Researcher: The target is a GntR family transcriptional regulator from the Terrabacteria group, possibly just one domain of it.

Target sequence: MQINFEDERPIFVQIADGIEDAILTGAFEESGQIPSITELSVSYKINPATALKGISILVDEGIIFKKRGVGMFVAPGAVSKLRDKRKELFFDHYIKKLIEEAKKLGITNEEILGMVERGYQE

Starting minibinder: GVEEVIAEIKPDSTVEELKDLVKELMKLLYEYALKNNLSEKETRRRFYGIRNKFLDALGKASTKKYFEVYDEIEKFAQEEFKKVLEELKKANQ

Backbone model:
């Protein structure tokens, strides 16, 4: 995920989301080391305080942990934890939008269920 | 304009001084949106840019202050922005 200064989300949230995506896709493996605050600051062209604030969200959630004198690492079980979090938010972020558009187009409940079934087949 | 106001952030800025700068930024946003006949979507996008630049500059000025006051300043900015949208609605409709 790239940083967009005009995004509704604060920059530190975008940083946290981007690291979560990297973990979910396997770009950052469980128990593997992630970039330092300085490296994140340089890569995203943001100040270190913003990078640190984004990281602290993930530390508080148990997604990332710090090894003293070594760096920051993806916690074991982080992928499962993130998947559960994303599933909880799935309805609000995707289903509601889908239903709002379906209603505008006159797509019925039965029709939308058929479309979903087809989507899983493809 | 916006850059000059953001440049007034100092490491020792008080919360009240920072809020005053936010108010100045929201006045500039209102004037710009009205003059250029921005849609609500365009105005929101410009607000997000100003808010993000302001808070990033706060972090550059003082890491400690940034963590201490981030939430309060962000919330205040959102509240002031709602007033901007209300005033633009009155002016255009």
């Amino acid at each position: 995920m790239q940083i967009n200064f005009e995004d509704e989300r604060p920059i530190f949230v975008q940083i946290a989301d981007g690291i979560e995506d990297a973990i979910l896709t396997g770009a950052f493996e469980e128990s593997g080391q992630i970039p330092s605050i300085t490296e994140l600051s340089v890569s995203y062209k943001i100040n270190p305080a913003t990078a640190l604030k984004g990281i602290s969200i993930l530390v508080d959630e148990g997604i990332i942990f710090k090894k003293r004198g070594v760096g920051m690492f993806v916690a074991p079980g982080a992928v499962s934890k993130l998947r559960d979090k994303r599933k909880e938010l799935f309805f609000d972020h995707y289903i509601k939008k889908l239903i709002e558009e379906a209603k505008k187009l006159g797509i019925t409940n039965e029709e939308i269920l058929g479309m979903v079934e087809r989507g899983y087949q493809e | 304009g916006v850059e000059e106001v953001i440049a007034e952030i100092k490491p020792d800025s008080t919360v009240e001084e920072l809020k005053d700068l936010v108010k100045e930024l929201m006045k500039l946003l209102y004037e710009y949106a009205l003059k250029n006949n921005l849609s609500e979507k365009e105005t929101r996008r410009r607000f997000y840019g100003i808010r993000n630049k302001f808070l990033d500059a706060l972090g550059k000025a003082s890491t400690k202050k940034y963590f201490e006051v981030y939430d309060e300043i962000e919330k205040f900015a959102q509240e002031e922005f709602k007033k901007v949208l209300e005033e633009l609605k009155k002016a255009n409709q």

Modeller: All structures and binding outcomes here are computed predictions, not measurements.

Researcher: What does Arg45Lys/Ala61Leu do to the starting binder?

Modeller: The binder's Arg45, on helix 3, lies against target Glu6 and forms a salt bridge with it, while Ala61 sits in a loop with no lasting target contact. The pair is predicted to be harmless but no help, so the starting design remains the running best. Lys45 keeps both the packing and the salt bridge, presumably because it is also long and positive. Leu61 finds no steady partner.

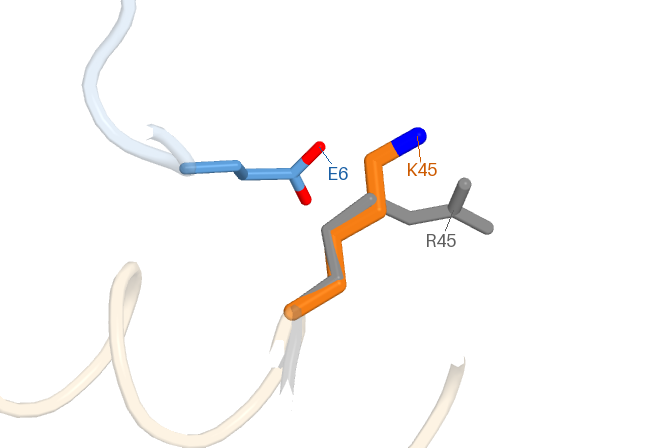
Arg45Lys is shown beside target Glu6, with the old side chain in gray, the new one in orange and the target in blue. In every panel, a dashed line is a polar contact in that particular model; only those that persist from model to model count as bonds in the text.

Researcher: What about Asp56Glu/Phe67Leu?

Modeller: Asp56, on binder helix 3, touches target Phe5 and makes several hydrogen bonds with target Asn47. Phe67, on helix 4, rests against the target's Ala49, Leu52 and Lys53. This mutant is a far poorer predicted binder, with no reliable placement on the target. A longer acid may misalign the hydrogen bonds, and leucine may cover less surface than the ring, but the two effects cannot be separated here.

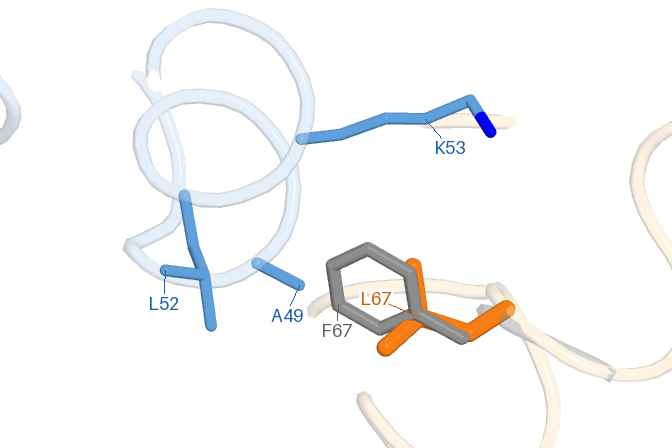
Phe67Leu is overlaid on the earlier design's pose, beside target Ala49, Leu52 and Lys53.

Researcher: And Phe67Leu/Glu74Ile?

Modeller: The binder's Phe67 covers that same patch, while Glu74, further along helix 4, only grazes target Pro10. The pair is predicted to weaken binding greatly, and the arrangement of the complex is uncertain. Both mutants containing Phe67Leu fare badly, which suggests that the ring matters, although neither isolates it.

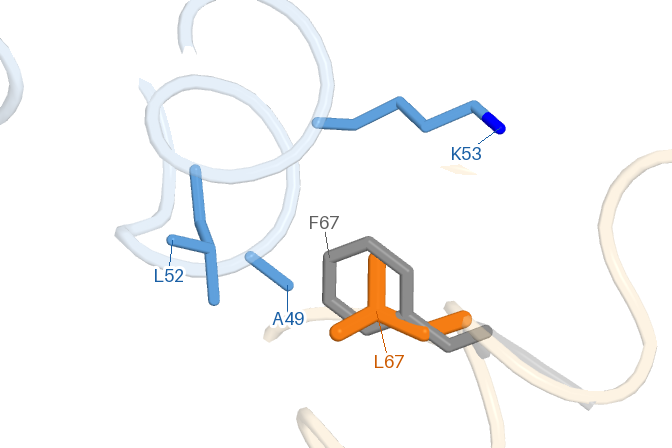
Phe67Leu is shown with target Ala49, Leu52 and Lys53.

Researcher: How does Arg51Lys fare?

Modeller: Arg51, on binder helix 3, hydrogen-bonds to the backbone of target Asp7 and Glu8. Predicted binding is essentially unchanged, and the substitution is not kept. Lys51 loses those bonds and merely brushes Glu8, so they appear dispensable in this design.

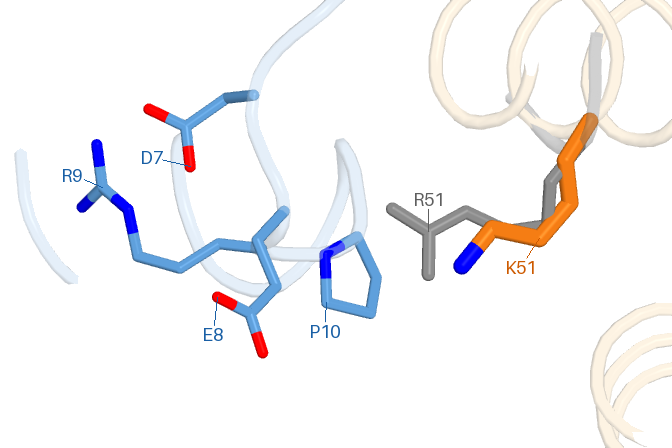
Arg51Lys is shown near target Asp7, Glu8, Arg9 and Pro10.

Researcher: What happens with Thr63Ile?

Modeller: Thr63, on binder helix 4, sits against target Ala49. Isoleucine there is predicted to be harmful. It still touches Ala49, so the contacts do not explain the decline.

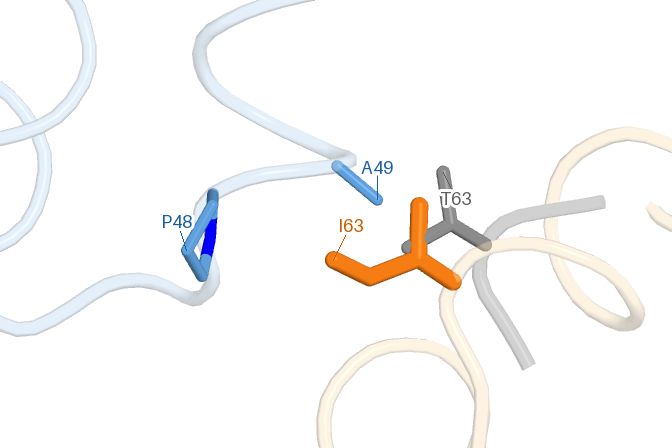
Thr63Ile is shown beside target Pro48 and Ala49.

Researcher: And Tyr70Ala?

Modeller: Tyr70, also on helix 4, lies against the target's Phe12 and Lys53. The substitution is predicted to weaken binding sharply, leaving no dependable model of the complex. A tyrosine ring can meet both another aromatic ring and the hydrocarbon stretch of a lysine, and alanine's methyl group is probably too small to do that job.

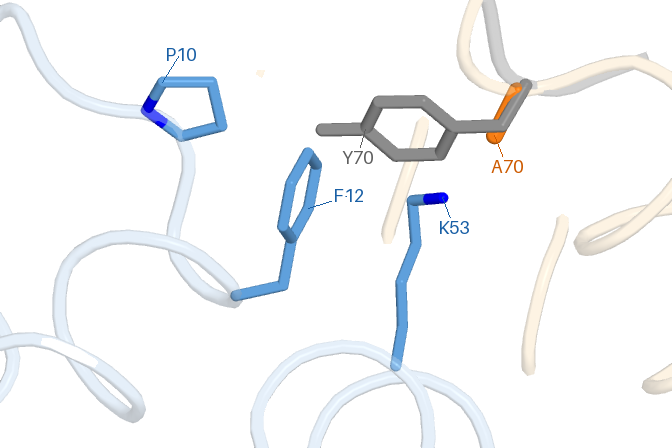
Tyr70Ala is shown with target Pro10, Phe12 and Lys53.

Researcher: What does Asn52Tyr do?

Modeller: Asn52, on binder helix 3, hydrogen-bonds to the backbone of target Phe5 and nestles against that residue and Ile11. The mutant is a much poorer predicted binder, and its position on the target is unresolved. A small amide can approach a backbone closely, whereas tyrosine probably crowds the site and cannot make the same bond.

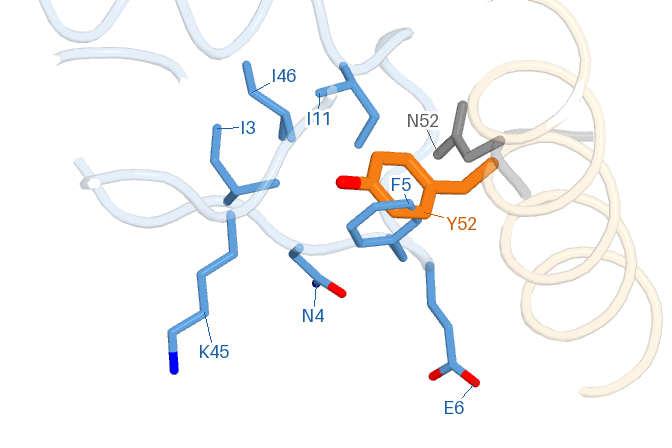
Asn52Tyr is overlaid on the earlier design's pose, among target residues including Phe5, Ile11 and Ile46.

Researcher: What about Ser39Pro?

Modeller: Ser39 lies in a binder loop and has no stable contact with the target. Proline is predicted to strengthen binding, and this mutant becomes the running best. Pro39 makes no steady contact either, so the interface offers no explanation. Proline restricts the backbone and might steady the loop leading into helix 3.

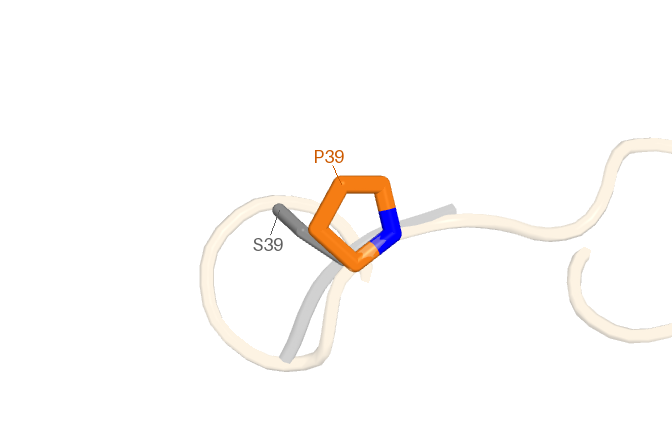
Ser39Pro is shown with no target residue close enough to draw.

Researcher: With Pro39 in place, what does Arg51Lys/Ala61Leu do?

Modeller: Beforehand, the binder's Arg51 bonds to the backbone of target Asp7 and Glu8, and Ala61 has no regular partner on the target. The mutant is a far better predicted binder, and both substitutions join Pro39 in the running best.

Lys51 only skims target Glu8, and Leu61 makes no steady contact, but things shift elsewhere. The binder's Asp56 trades its packing against target Phe5 for Ile46 and gains a hydrogen bond to target Thr50. Binder Thr63 leaves target Ala49, and binder Tyr66 loses its close packing against target Thr50. The binder may be settling into a better fit. Neither substitution earns the credit alone: Arg51Lys by itself and Ala61Leu alongside Arg45Lys make little difference to the starting design, so the gain may depend on their pairing or on Pro39.

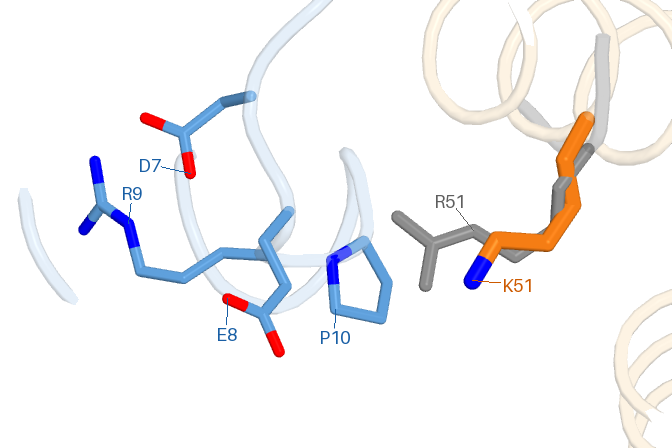
Arg51Lys is shown alongside target Asp7, Glu8, Arg9 and Pro10.

Researcher: How does Lys53Ile/Gly59Gln compare with that design?

Modeller: Both positions are on binder helix 3, where Lys53 leans on target Phe5 and Gly59 lightly touches target Asn47 and Ala49. The pair is predicted to be very harmful, and no trustworthy bound arrangement emerges. Glutamine may need room that only glycine leaves, or branched isoleucine may fit Phe5 less well than flexible lysine does.

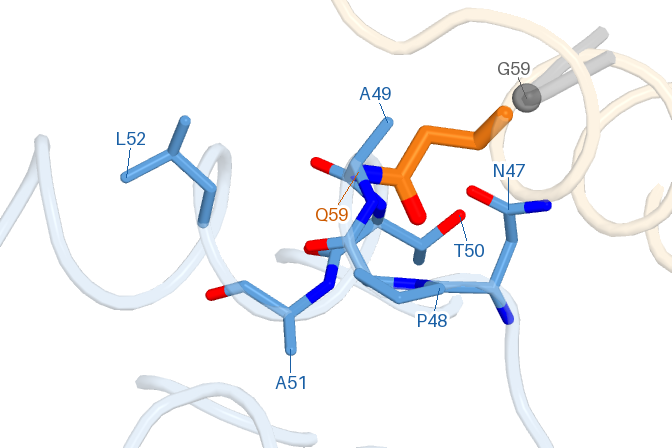
Gly59Gln is overlaid on the earlier design's pose, beside the target stretch from Asn47 to Leu52.

Researcher: And Tyr66Arg/Tyr70Met?

Modeller: On binder helix 4, Tyr66 contacts the target's Ala49 and Lys53 and hydrogen-bonds to its Thr50, while Tyr70 meets its Phe12 and Lys53. Replacing both is predicted to weaken binding severely, and the new contacts cannot be assigned. Two flat rings give way to flexible chains, which probably pack less well. Arginine also brings a positive charge near the target's Lys53.

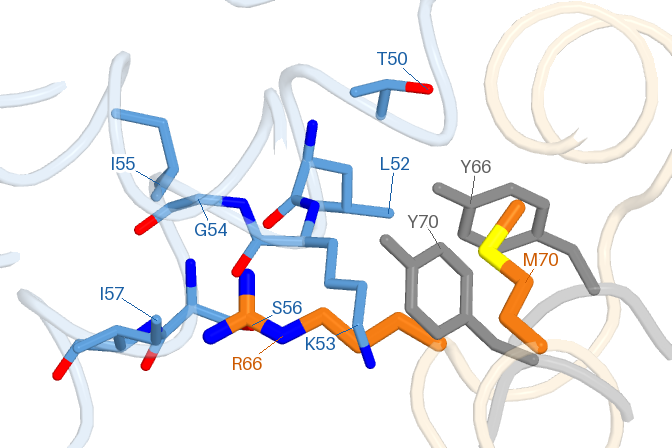
Tyr66Arg/Tyr70Met is overlaid on the earlier design's pose, near target residues including Thr50, Leu52 and Lys53.

Researcher: What does Arg45Val do on its own?

Modeller: The binder's Arg45 still has its packing and salt bridge with target Glu6. Valine is predicted to be harmless, with no clear gain, so the running best keeps arginine. Val45 touches Glu6 but cannot pair with its charge, which suggests that the salt bridge contributes little. That is common where water competes for charged groups.

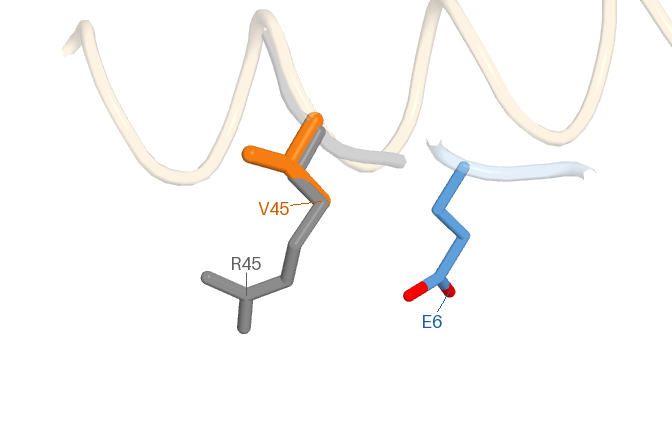
Arg45Val is shown next to target Glu6.

Researcher: What about Arg45Lys/Tyr48Asn?

Modeller: Binder Arg45 pairs with target Glu6, and Tyr48, a turn along helix 3, lies across the target loop at Glu6, Asp7 and Glu8. This is a far poorer predicted binder, without a well-defined docking position. Since lysine at position 45 is tolerated in an earlier mutant, Tyr48Asn is the likelier cause. Asparagine is probably too short to span the loop as the ring does.

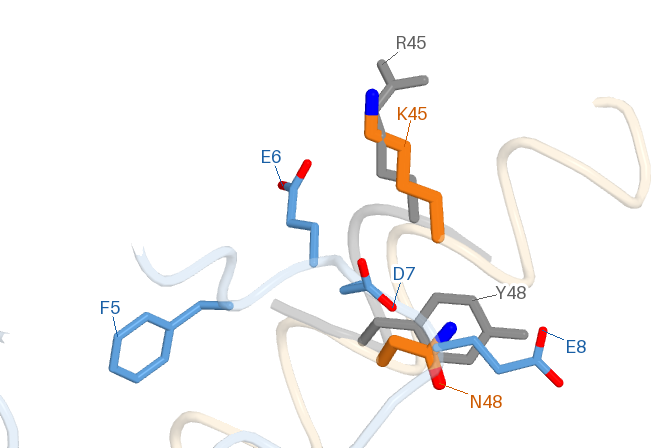
Arg45Lys/Tyr48Asn is shown with target Phe5, Glu6, Asp7 and Glu8.

Researcher: And Tyr48Asn/Phe67Trp?

Modeller: The binder's Tyr48 covers that loop, and in the running best its Phe67 touches target Leu52 and Lys53. Together the substitutions are predicted to be highly harmful, and the binder cannot be placed with confidence. Tyr48Asn again falls under suspicion. Tryptophan may also be too bulky against the target helix, but this pair cannot show whether it would be tolerated alone.

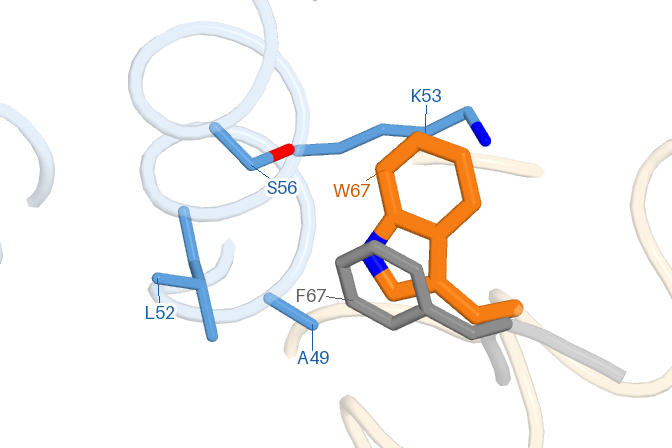
Phe67Trp is overlaid on the earlier design's pose, beside target Ala49, Leu52, Lys53 and Ser56.

Researcher: How does Arg45Met/Tyr66Glu fare?

Modeller: Binder Arg45 engages target Glu6, while binder Tyr66 meets target Ala49, Thr50 and Lys53. The combination is predicted to weaken binding by a wide margin, with no clear bound geometry. Given the tolerance for valine at position 45, losing Tyr66 is the more plausible cause. Glutamate could in principle attract the target's Lys53, but it lacks the ring's broad packing surface.

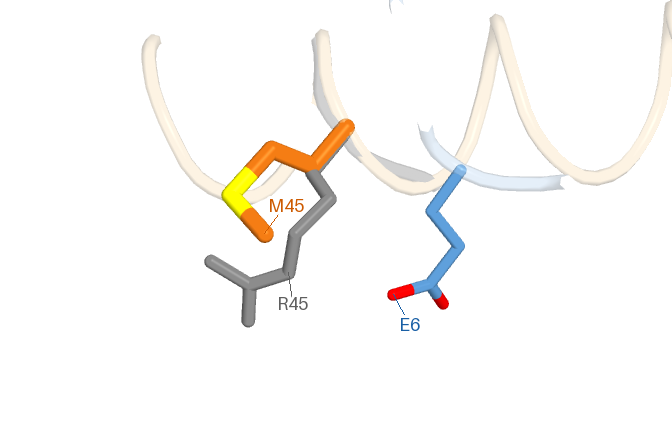
Arg45Met is overlaid on the earlier design's pose, next to target Glu6.

Researcher: What happens with Gly49Met/Lys53Leu?

Modeller: On binder helix 3, Gly49 just reaches target Phe5 and Glu6, and Lys53 rests on that same Phe5. The mutant is a much poorer predicted binder. Met49 presses against both target residues and makes a backbone-to-backbone hydrogen bond with Phe5, which Leu53 also touches. The binder's Asp56, Lys60 and Thr63 pick up contacts with target Phe5, Asn47 and Ala49, respectively.

However, Asp56 loses its packing against target Ile46 and its hydrogen bond to target Thr50, both of which appear with the earlier large gain. The substitutions may push the binder out of that fit, and the added contacts do not seem to compensate.

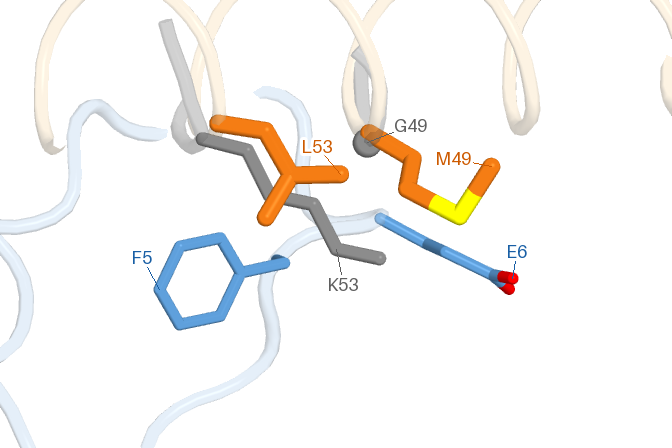
Gly49Met/Lys53Leu is shown beside target Phe5 and Glu6.

Researcher: What about Arg45Phe/Tyr66Leu?

Modeller: Binder Arg45 makes the salt bridge to target Glu6, and binder Tyr66 lies on target Ala49 and Lys53 while bonding to Thr50. This pair is predicted to be strongly harmful, and its contacts are too uncertain to describe. Leucine is hydrophobic but lacks tyrosine's reach and hydroxyl group, which may explain the loss, although phenylalanine at position 45 could contribute.

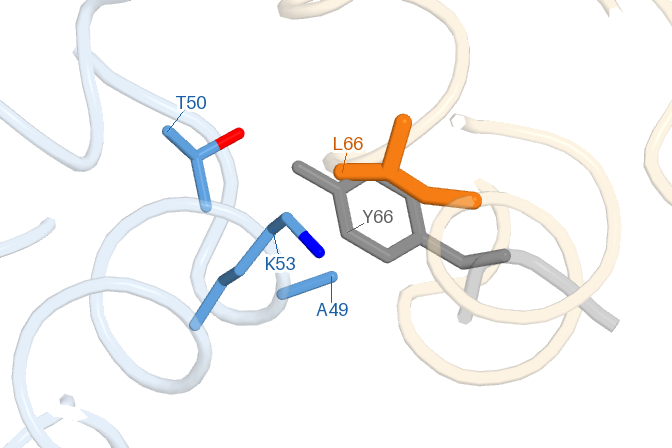
Tyr66Leu is overlaid on the earlier design's pose, with target Ala49, Thr50 and Lys53.

Researcher: Which design is best overall?

Modeller: It is the one carrying Ser39Pro/Arg51Lys/Ala61Leu, a far better predicted binder than the starting design, with a confidently modelled interface.

Final sequence: GVEEVIAEIKPDSTVEELKDLVKELMKLLYEYALKNNLPEKETRRRFYGIKNKFLDALGKLSTKKYFEVYDEIEKFAQEEFKKVLEELKKANQ

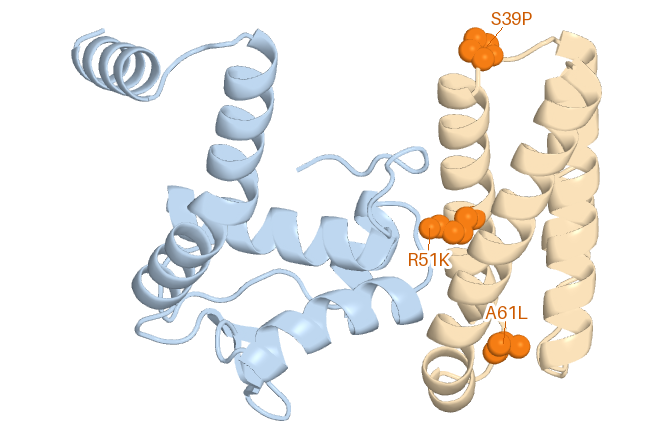
The final complex is shown with the target in pale blue, the binder in pale orange and the Ser39Pro/Arg51Lys/Ala61Leu side chains as orange spheres.

Researcher: What does this target want from a binder?

Modeller: The predictions favor two helices with different jobs. Binder helix 3 follows the target's loops, with an aromatic Tyr48 across target Glu6 to Glu8 and a compact Asn52 bonding to the backbone of target Phe5 and Asp7. Its short, acidic Asp56 touches target Ile46 and bonds to the target's Asn47 backbone and Thr50, and its Lys53 lies against target Phe5.

Binder helix 4 supplies three rings, Tyr66, Phe67 and Tyr70, which gather around the target's Lys53 and reach its Phe12, Ala49 and Leu52. Tyr66 adds a hydrogen bond to target Thr50. Beyond these contacts, the predictions favor binder Pro39 together with Lys51 and Leu61, apparently through indirect effects, while position 45 accepts lysine or valine.

They disfavor shrinking the binder's aromatic residues, a bulky ring at position 52 and isoleucine at 63. They also disfavor enlarging Gly49 or Gly59 while making binder position 53 hydrophobic. Of these warnings, only those for positions 52, 63 and 70 rest on single substitutions, and the others are inferred from pairs.